Target, a plasmid stabilisation system protein from Eubacteriales: MAYKLKISEEARLQLKEIIEYMTLKLRNSKAATDFLNTLEKKYDQLCLNPEMYEYTNDMRLRSLGYRRMPVDNYIVLYLVDKDKTEIQIDGIFYSKYNYRNDR

Starting binder, a nanobody (VHH): EVQLVESGGGLVQAGESLRLSCAASGSTSDIYYTGWYRQPPGKQREGVAAIYDGEYTFYAESVKGRFAISKANAKNTVYLQMNSLRPEDTAVYYCKVHANNEQYWGQGTQVTVSS

In silico complex, binder last:
Amino acid sequence: MAYKLKISEEARLQLKEIIEYMTLKLRNSKAATDFLNTLEKKYDQLCLNPEMYEYTNDMRLRSLGYRRMPVDNYIVLYLVDKDKTEIQIDGIFYSKYNYRNDR
Amino acid sequence: EVQLVESGGGLVQAGESLRLSCAASGSTSDIYYTGWYRQPPGKQREGVAAIYDGEYTFYAESVKGRFAISKANAKNTVYLQMNSLRPEDTAVYYCKVHANNEQYWGQGTQVTVSS
């Protein structure tokens, strides 16, 4: 049974910033396309297997239950609510060097 | 809550055009992403085109230059103009939206391109 995906306003705004960075500053619409396609595909896979990614290494976030899903050079922070069968996407962060220690 | 209805599919010959519509109803002011996806016979569903925040458009390489996504805000409708259609474009086409903190899928519309 697929979990329901919930995307926070914070994660939405972070995605907007990433898309704008790639398209406007880098002038690389292909990178933005590839990133968005990879993100959406991983969201669909995550809804079928919510616990497939590790807990974050940040002890405060880990104690709250946050997991990290890598997407290219970014980390998606999310929570699994088994009672509601929901996944909550709470942030998308650049993390080339910090995918193990993502906030 | 958002409800989505795709329309505009059908049977066409290679080289012809179709325009798909994804009409949204309900709480449509919160829609910030609309993506078109397709599932060819016996294959996994794949992304085709998307419009993000009403401004940024994205295309899969296989359709770039042939397909165009656009939004008619007054109608709460996103279109996919499909030109120069090929037999490999045959699929069920779906729209997906993100609105507020939720995502929604349409029921799909069949596109069949004969040679």

The site was a mostly helical surface of the target. Its hydrophobic patch, including L15, I19 and L36, lay between basic R12 and K16 and acidic E40 and D44. The nanobody's CDR1 and CDR2 loops covered the helices, while CDR3 also reached a strand formed by L5, K6 and I7.

All structures and outcomes here were computed, so any statement about binding is a prediction from a modelled interface. Each mutant was made from the parent, the best design at that point. Positions are numbered sequentially along each chain, without an antibody numbering scheme.

## Mutant 1: Y33V

The first replacement was Y to V at position 33, in CDR1, where the tyrosine packed against target L36 and E40. The mutant scored far below the parent. No reliable binding arrangement emerged, possibly because valine was too short to fill the ring's space.

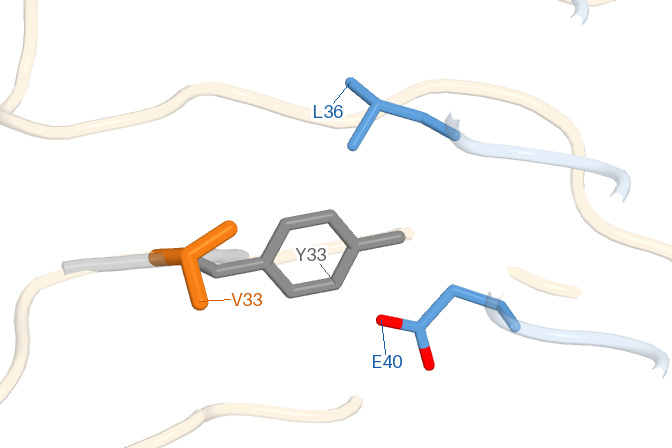
Y33V beside target L36 and E40, with the old side chain gray, the new one orange and target residues blue. Only one of the repeated predictions is pictured each time, with dashes for its possible hydrogen bonds; some don't hold up in repeat predictions, and the text doesn't count them.

## Mutant 2: Y33I

Next came Y to I at position 33, at the same contact with target L36 and E40. It was computed to be unfavorable. Isoleucine only grazed target L15, while binder Y52, K96 and H98 lost contacts with target L15, D44 and I7, respectively. Hydrophobicity alone apparently could not substitute for the ring's reach.

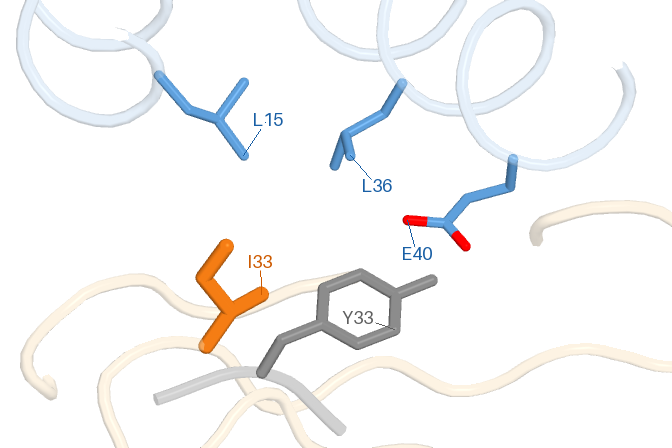
Y33I with target L15, L36 and E40.

## Mutant 3: Y56W

In CDR2, Y to W at position 56 replaced a ring that lay against target I19 and E20 and hydrogen-bonded to E20. The mutant scored about level with the parent, which was kept. Tryptophan retained the packing and reached target T23, perhaps offsetting the hydrogen bond it lost.

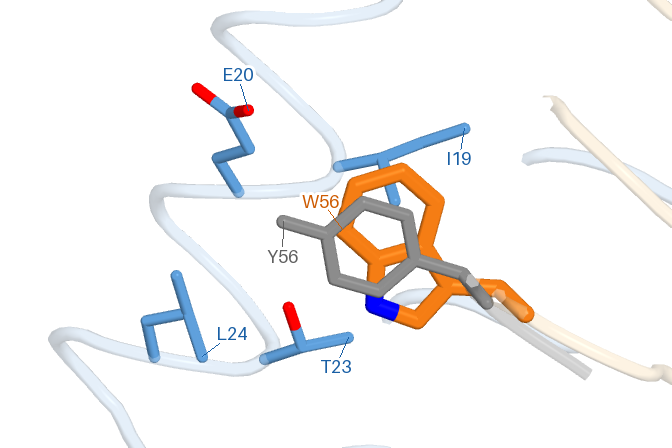
Y56W with target I19, E20, T23 and L24.

## Mutant 4: Y32R

Y to R at position 32 changed a CDR1 residue resting on target R12. This was computed to be strongly unfavorable, and the complex could not be modelled with confidence. Exchanging a ring for a positive charge beside another arginine probably traded packing for repulsion.

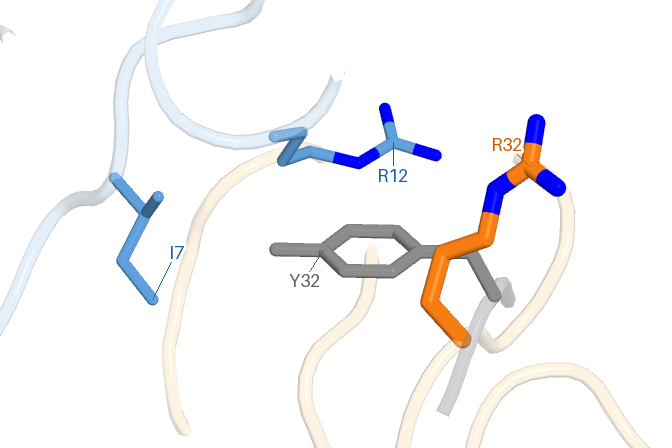
Y32R with target I7 and R12.

## Mutant 5: Y33T

Y to T at position 33 again altered the contact with target L36 and E40. The mutant scored far below the parent and had no dependable placement. Threonine offered a hydroxyl, but presumably shared valine's lack of reach.

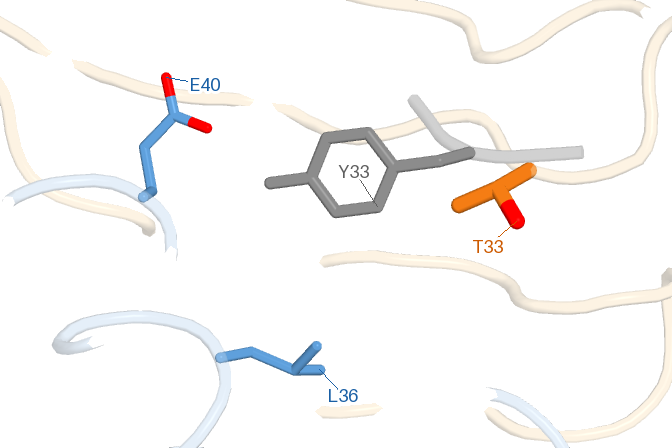
Y33T with target L36 and E40.

## Mutant 6: Y52N

The replacement was Y to N at position 52, in CDR2. The tyrosine packed against target L15 and K16 and hydrogen-bonded to the backbone of R12 and K16. The mutant scored far below the parent, with its docking left uncertain. A small amide probably covered this nonpolar surface poorly.

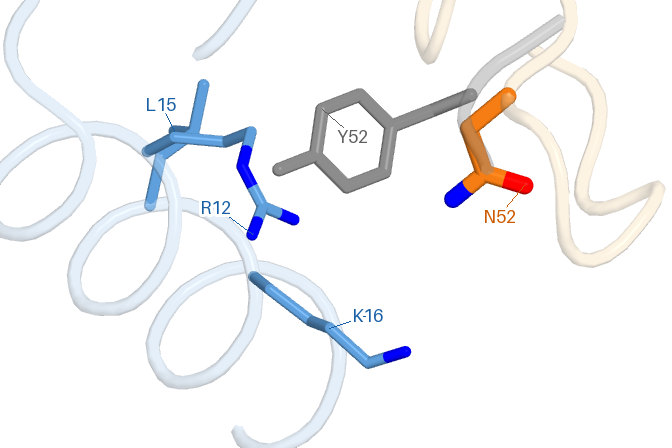
Y52N, laid onto the parent's pose, with target R12, L15 and K16.

## Mutant 7: K96Y

In CDR3, K to Y at position 96 replaced a lysine that formed salt bridges with target E40 and D44. It was computed to be highly unfavorable. No trustworthy complex resulted, consistent with the acidic pair needing a positive partner, although the ring's bulk may also have mattered.

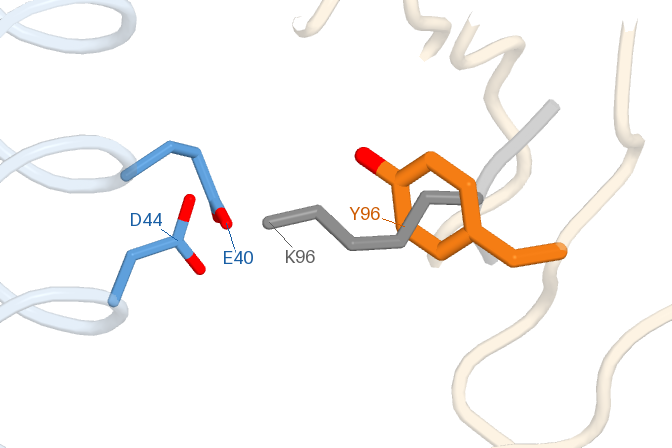
K96Y with target E40 and D44.

## Mutant 8: Y52E

Y to E at position 52 revisited the ring that met target R12, L15 and K16. The mutant scored far below the parent. Glutamate merely brushed L15, though binder D53 gained a salt bridge with R12. Despite the basic neighbors, this position seemed to need nonpolar bulk more than a complementary charge.

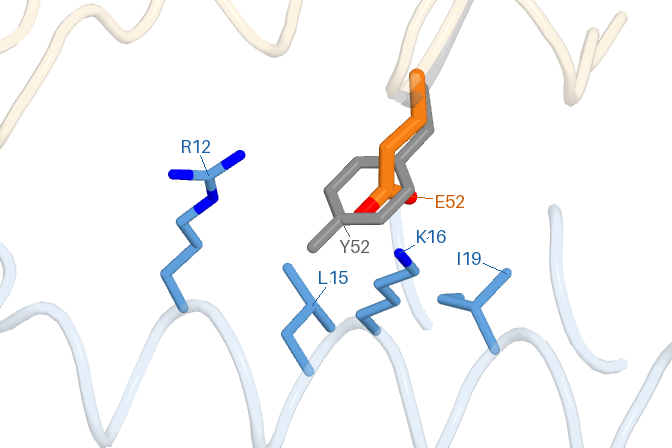
Y52E with target R12, L15, K16 and I19.

## Mutant 9: Y33N

With Y to N at position 33, an amide took the place of the ring against target L36 and E40. The result was computed to be strongly unfavorable, with no well-defined binding mode. Every smaller residue tried here had fallen short, polar or not, suggesting that size and shape mattered.

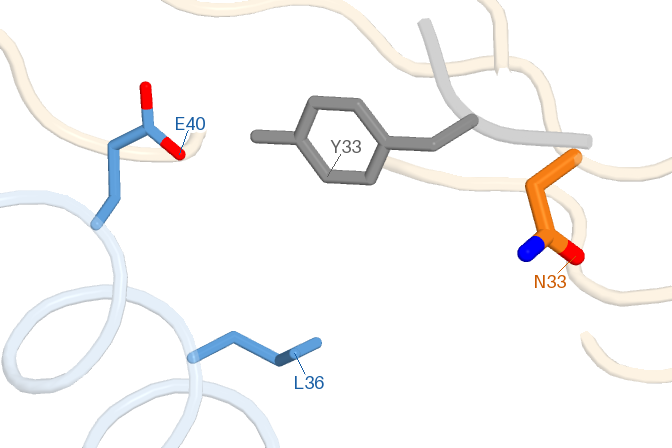
Y33N with target L36 and E40.

## Mutant 10: Y32M

Y to M at position 32 changed the side chain lying on target R12. The mutant scored far below the parent. Methionine still touched R12, but binder Y33 lost target L36, and binder F58 lost target A32. Binder Y52 picked up L36 while losing its hydrogen bond to R12. A flexible chain may have supported the surrounding contacts less well than a flat ring.

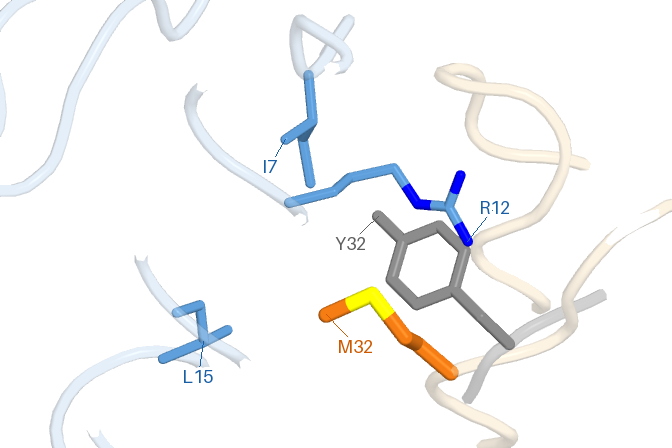
Y32M with target I7, R12 and L15.

## Mutant 11: H98R

The CDR3 replacement H to R at position 98 altered a residue that touched target I7 and E40 and hydrogen-bonded to E40. It was computed to be roughly neutral, so the parent stayed. Arginine kept I7 and formed a salt bridge with E40, but the nanobody shifted. Binder F58 gained target N37 and lost I19, while binder Y33 and Y56 lost packing on target L36 and E20. These losses may have cancelled the new charge pair.

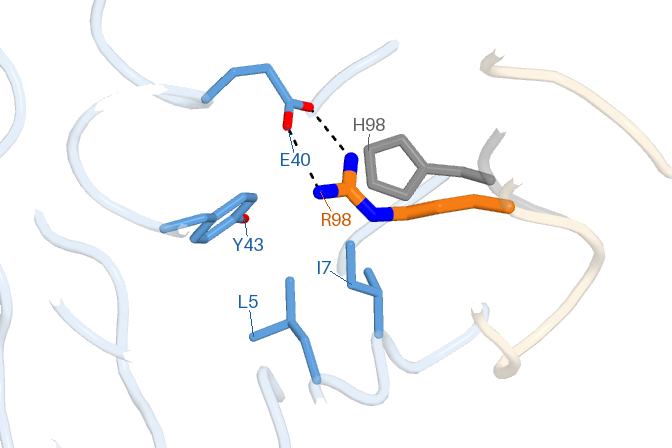
H98R with target L5, I7, E40 and Y43.

## Mutant 12: N101S

N to S at position 101 changed a CDR3 residue whose backbone hydrogen-bonded to the backbone of target I7. The mutant scored on a par with the parent and was not carried forward. Serine kept that bond, as expected for a contact made through the main chain.

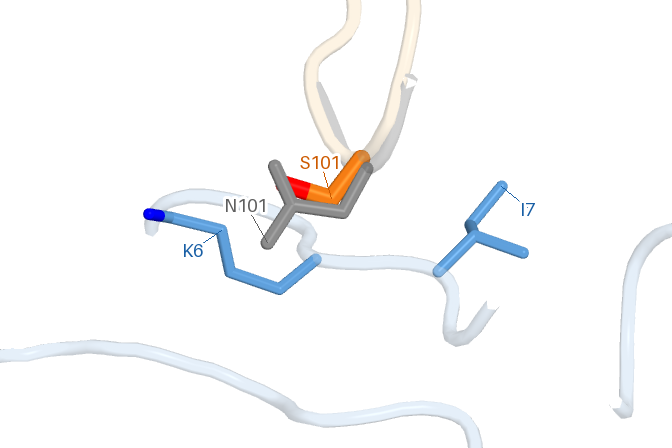
N101S with target K6 and I7.

## Mutant 13: Y32W

Y to W at position 32 returned to the contact with target R12. The mutant scored above the parent and became the new parent. Tryptophan held R12 and also reached target I7. Its broad ring probably suited the arginine while covering more hydrophobic surface, which would fit the results for the nonaromatic residues here.

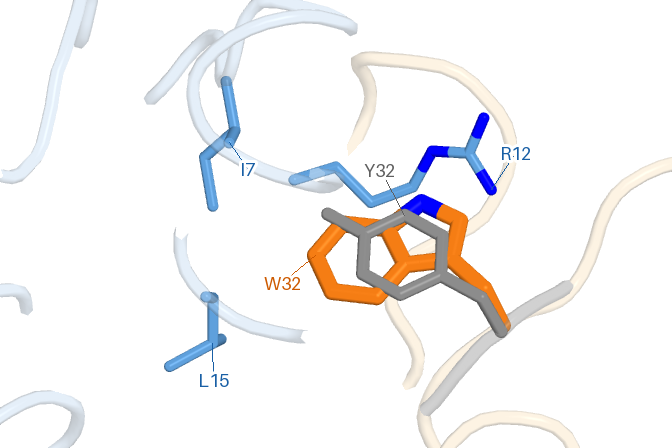
Y32W with target I7, R12 and L15.

## Mutant 14: E55I

E to I at position 55 changed a CDR2 residue with no persistent target contact. The effect was computed to be about neutral, and the replacement was left out. Isoleucine made no lasting contact either, which likely explains the indifference.

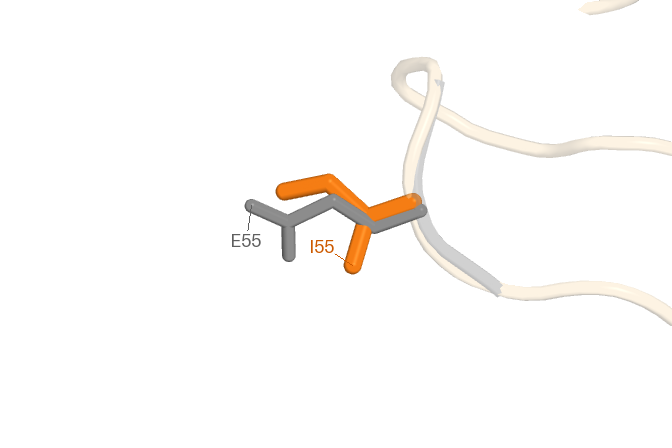
E55I, with no target residue close enough to be drawn.

## Mutant 15: Q103M

In CDR3, Q to M at position 103 replaced a glutamine resting against target L5. This was computed to be favorable and joined W32 in the parent. Methionine kept the contact, probably offering leucine a better nonpolar partner. Binder D53 also gained a salt bridge with target R12, and binder K96 a hydrogen bond to the backbone of target E40.

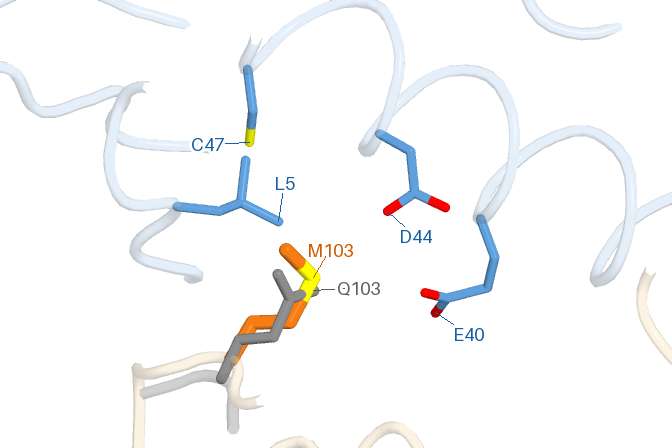
Q103M with target L5, E40, D44 and C47.

## Mutant 16: D30F

D to F at position 30 changed a CDR1 aspartate that, in this parent, formed a salt bridge with target R12. The mutant scored above the parent and took its place. Phenylalanine packed against R12, while binder D53 lost its bridge to that arginine and binder E61 lost contact with target K30. A ring against arginine may have been worth more than charge pairs that had to compete with water.

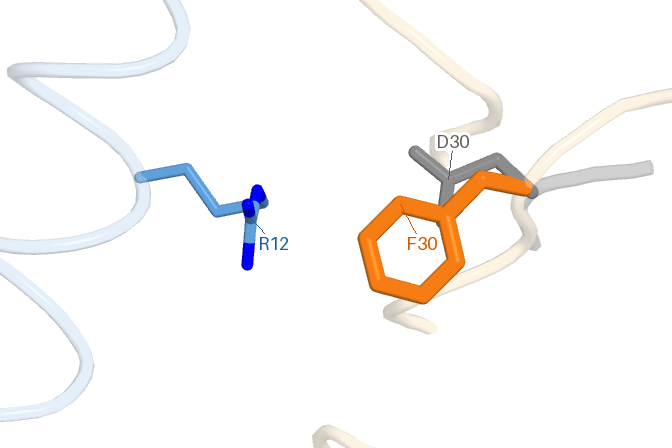
D30F with target R12.

## Mutant 17: N101L

N to L at position 101 revisited the backbone pairing with target I7. The mutant scored below the parent and was dropped. Leucine preserved the pairing and touched target S8, and binder E102 gained a salt bridge with target K4. These contacts did not explain the decline.

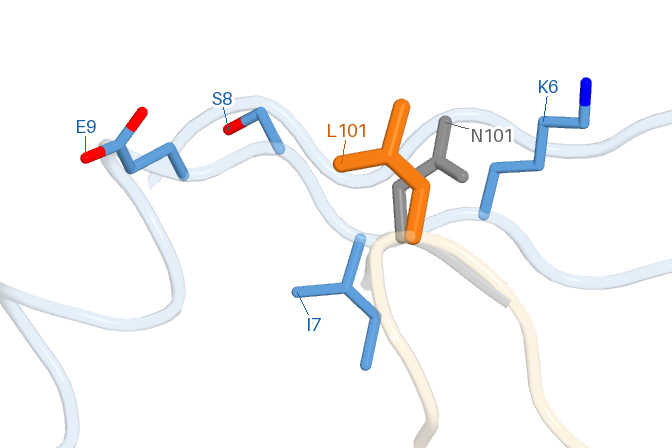
N101L with target K6, I7, S8 and E9.

## Mutant 18: Y52F and Y56F

This mutant combined Y to F at position 52 with Y to F at position 56. Binder Y52 had packed against target L15, K16 and I19 and hydrogen-bonded to the backbone of R12 and K16. Binder Y56 had touched target I19 and E20, hydrogen-bonding to the latter. The pair was computed to be favorable, and both were kept.

The hydrogen bonds disappeared, but both rings held their packing, and F56 extended to target T23 and L24. Binder D53 gained packing on target K16 and binder F58 on T23, while binder H98 lost target I7. The rings seemed to matter more than their hydroxyls, although neither replacement was tested alone, so neither could be credited separately.

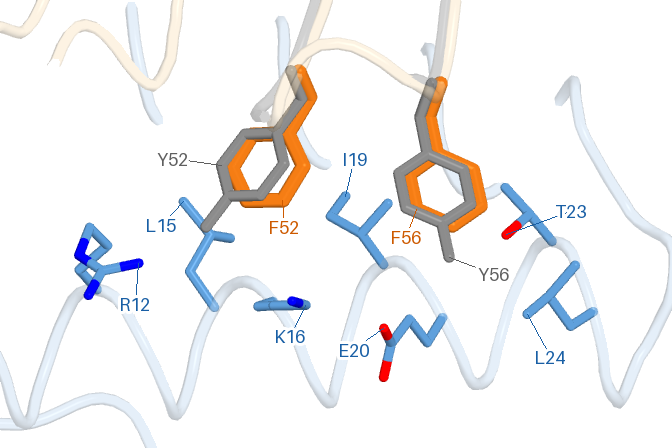
Y52F and Y56F with target R12, L15, K16, I19, E20, T23 and L24.

## The resulting design

The best design overall carried D30F, Y32W, Y52F, Y56F and Q103M. It scored far above the starting nanobody, and its interface was predicted with confidence.

Its sequence: EVQLVESGGGLVQAGESLRLSCAASGSTSFIWYTGWYRQPPGKQREGVAAIFDGEFTFYAESVKGRFAISKANAKNTVYLQMNSLRPEDTAVYYCKVHANNEMYWGQGTQVTVSS

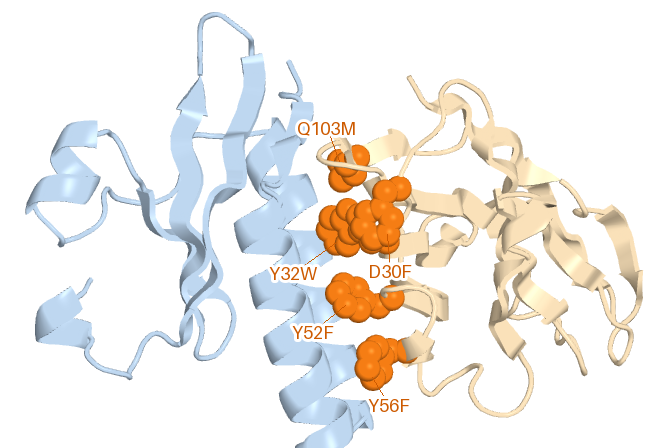
The whole final complex, with the target pale blue, the binder pale orange and side chains that differ from the start as orange spheres.

## What this target wants

The predictions favor aromatic coverage of the target's helices. Binder F30 and W32 flanked target R12, with W32 also reaching I7, and binder Y33 covered target L36 and E40. Binder F52, F56 and F58 spread over the patch around target I19, though position 58 was never varied.

They also favor keeping binder K96 opposite target E40 and D44, and a nonpolar methionine at position 103 against target L5. Position 101 paired with the target strand through its backbone and accepted asparagine or serine. Binder D53 and E102 met target K16 and K6 with salt bridges, but their importance was untested.

The models argue against smaller residues at binder position 33, arginine or methionine at 32, asparagine or glutamate at 52, tyrosine at 96 and leucine at 101. Extra salt bridges did not guarantee better predicted binding, and the gains came with ring packing and nonpolar contact at positions already facing the target.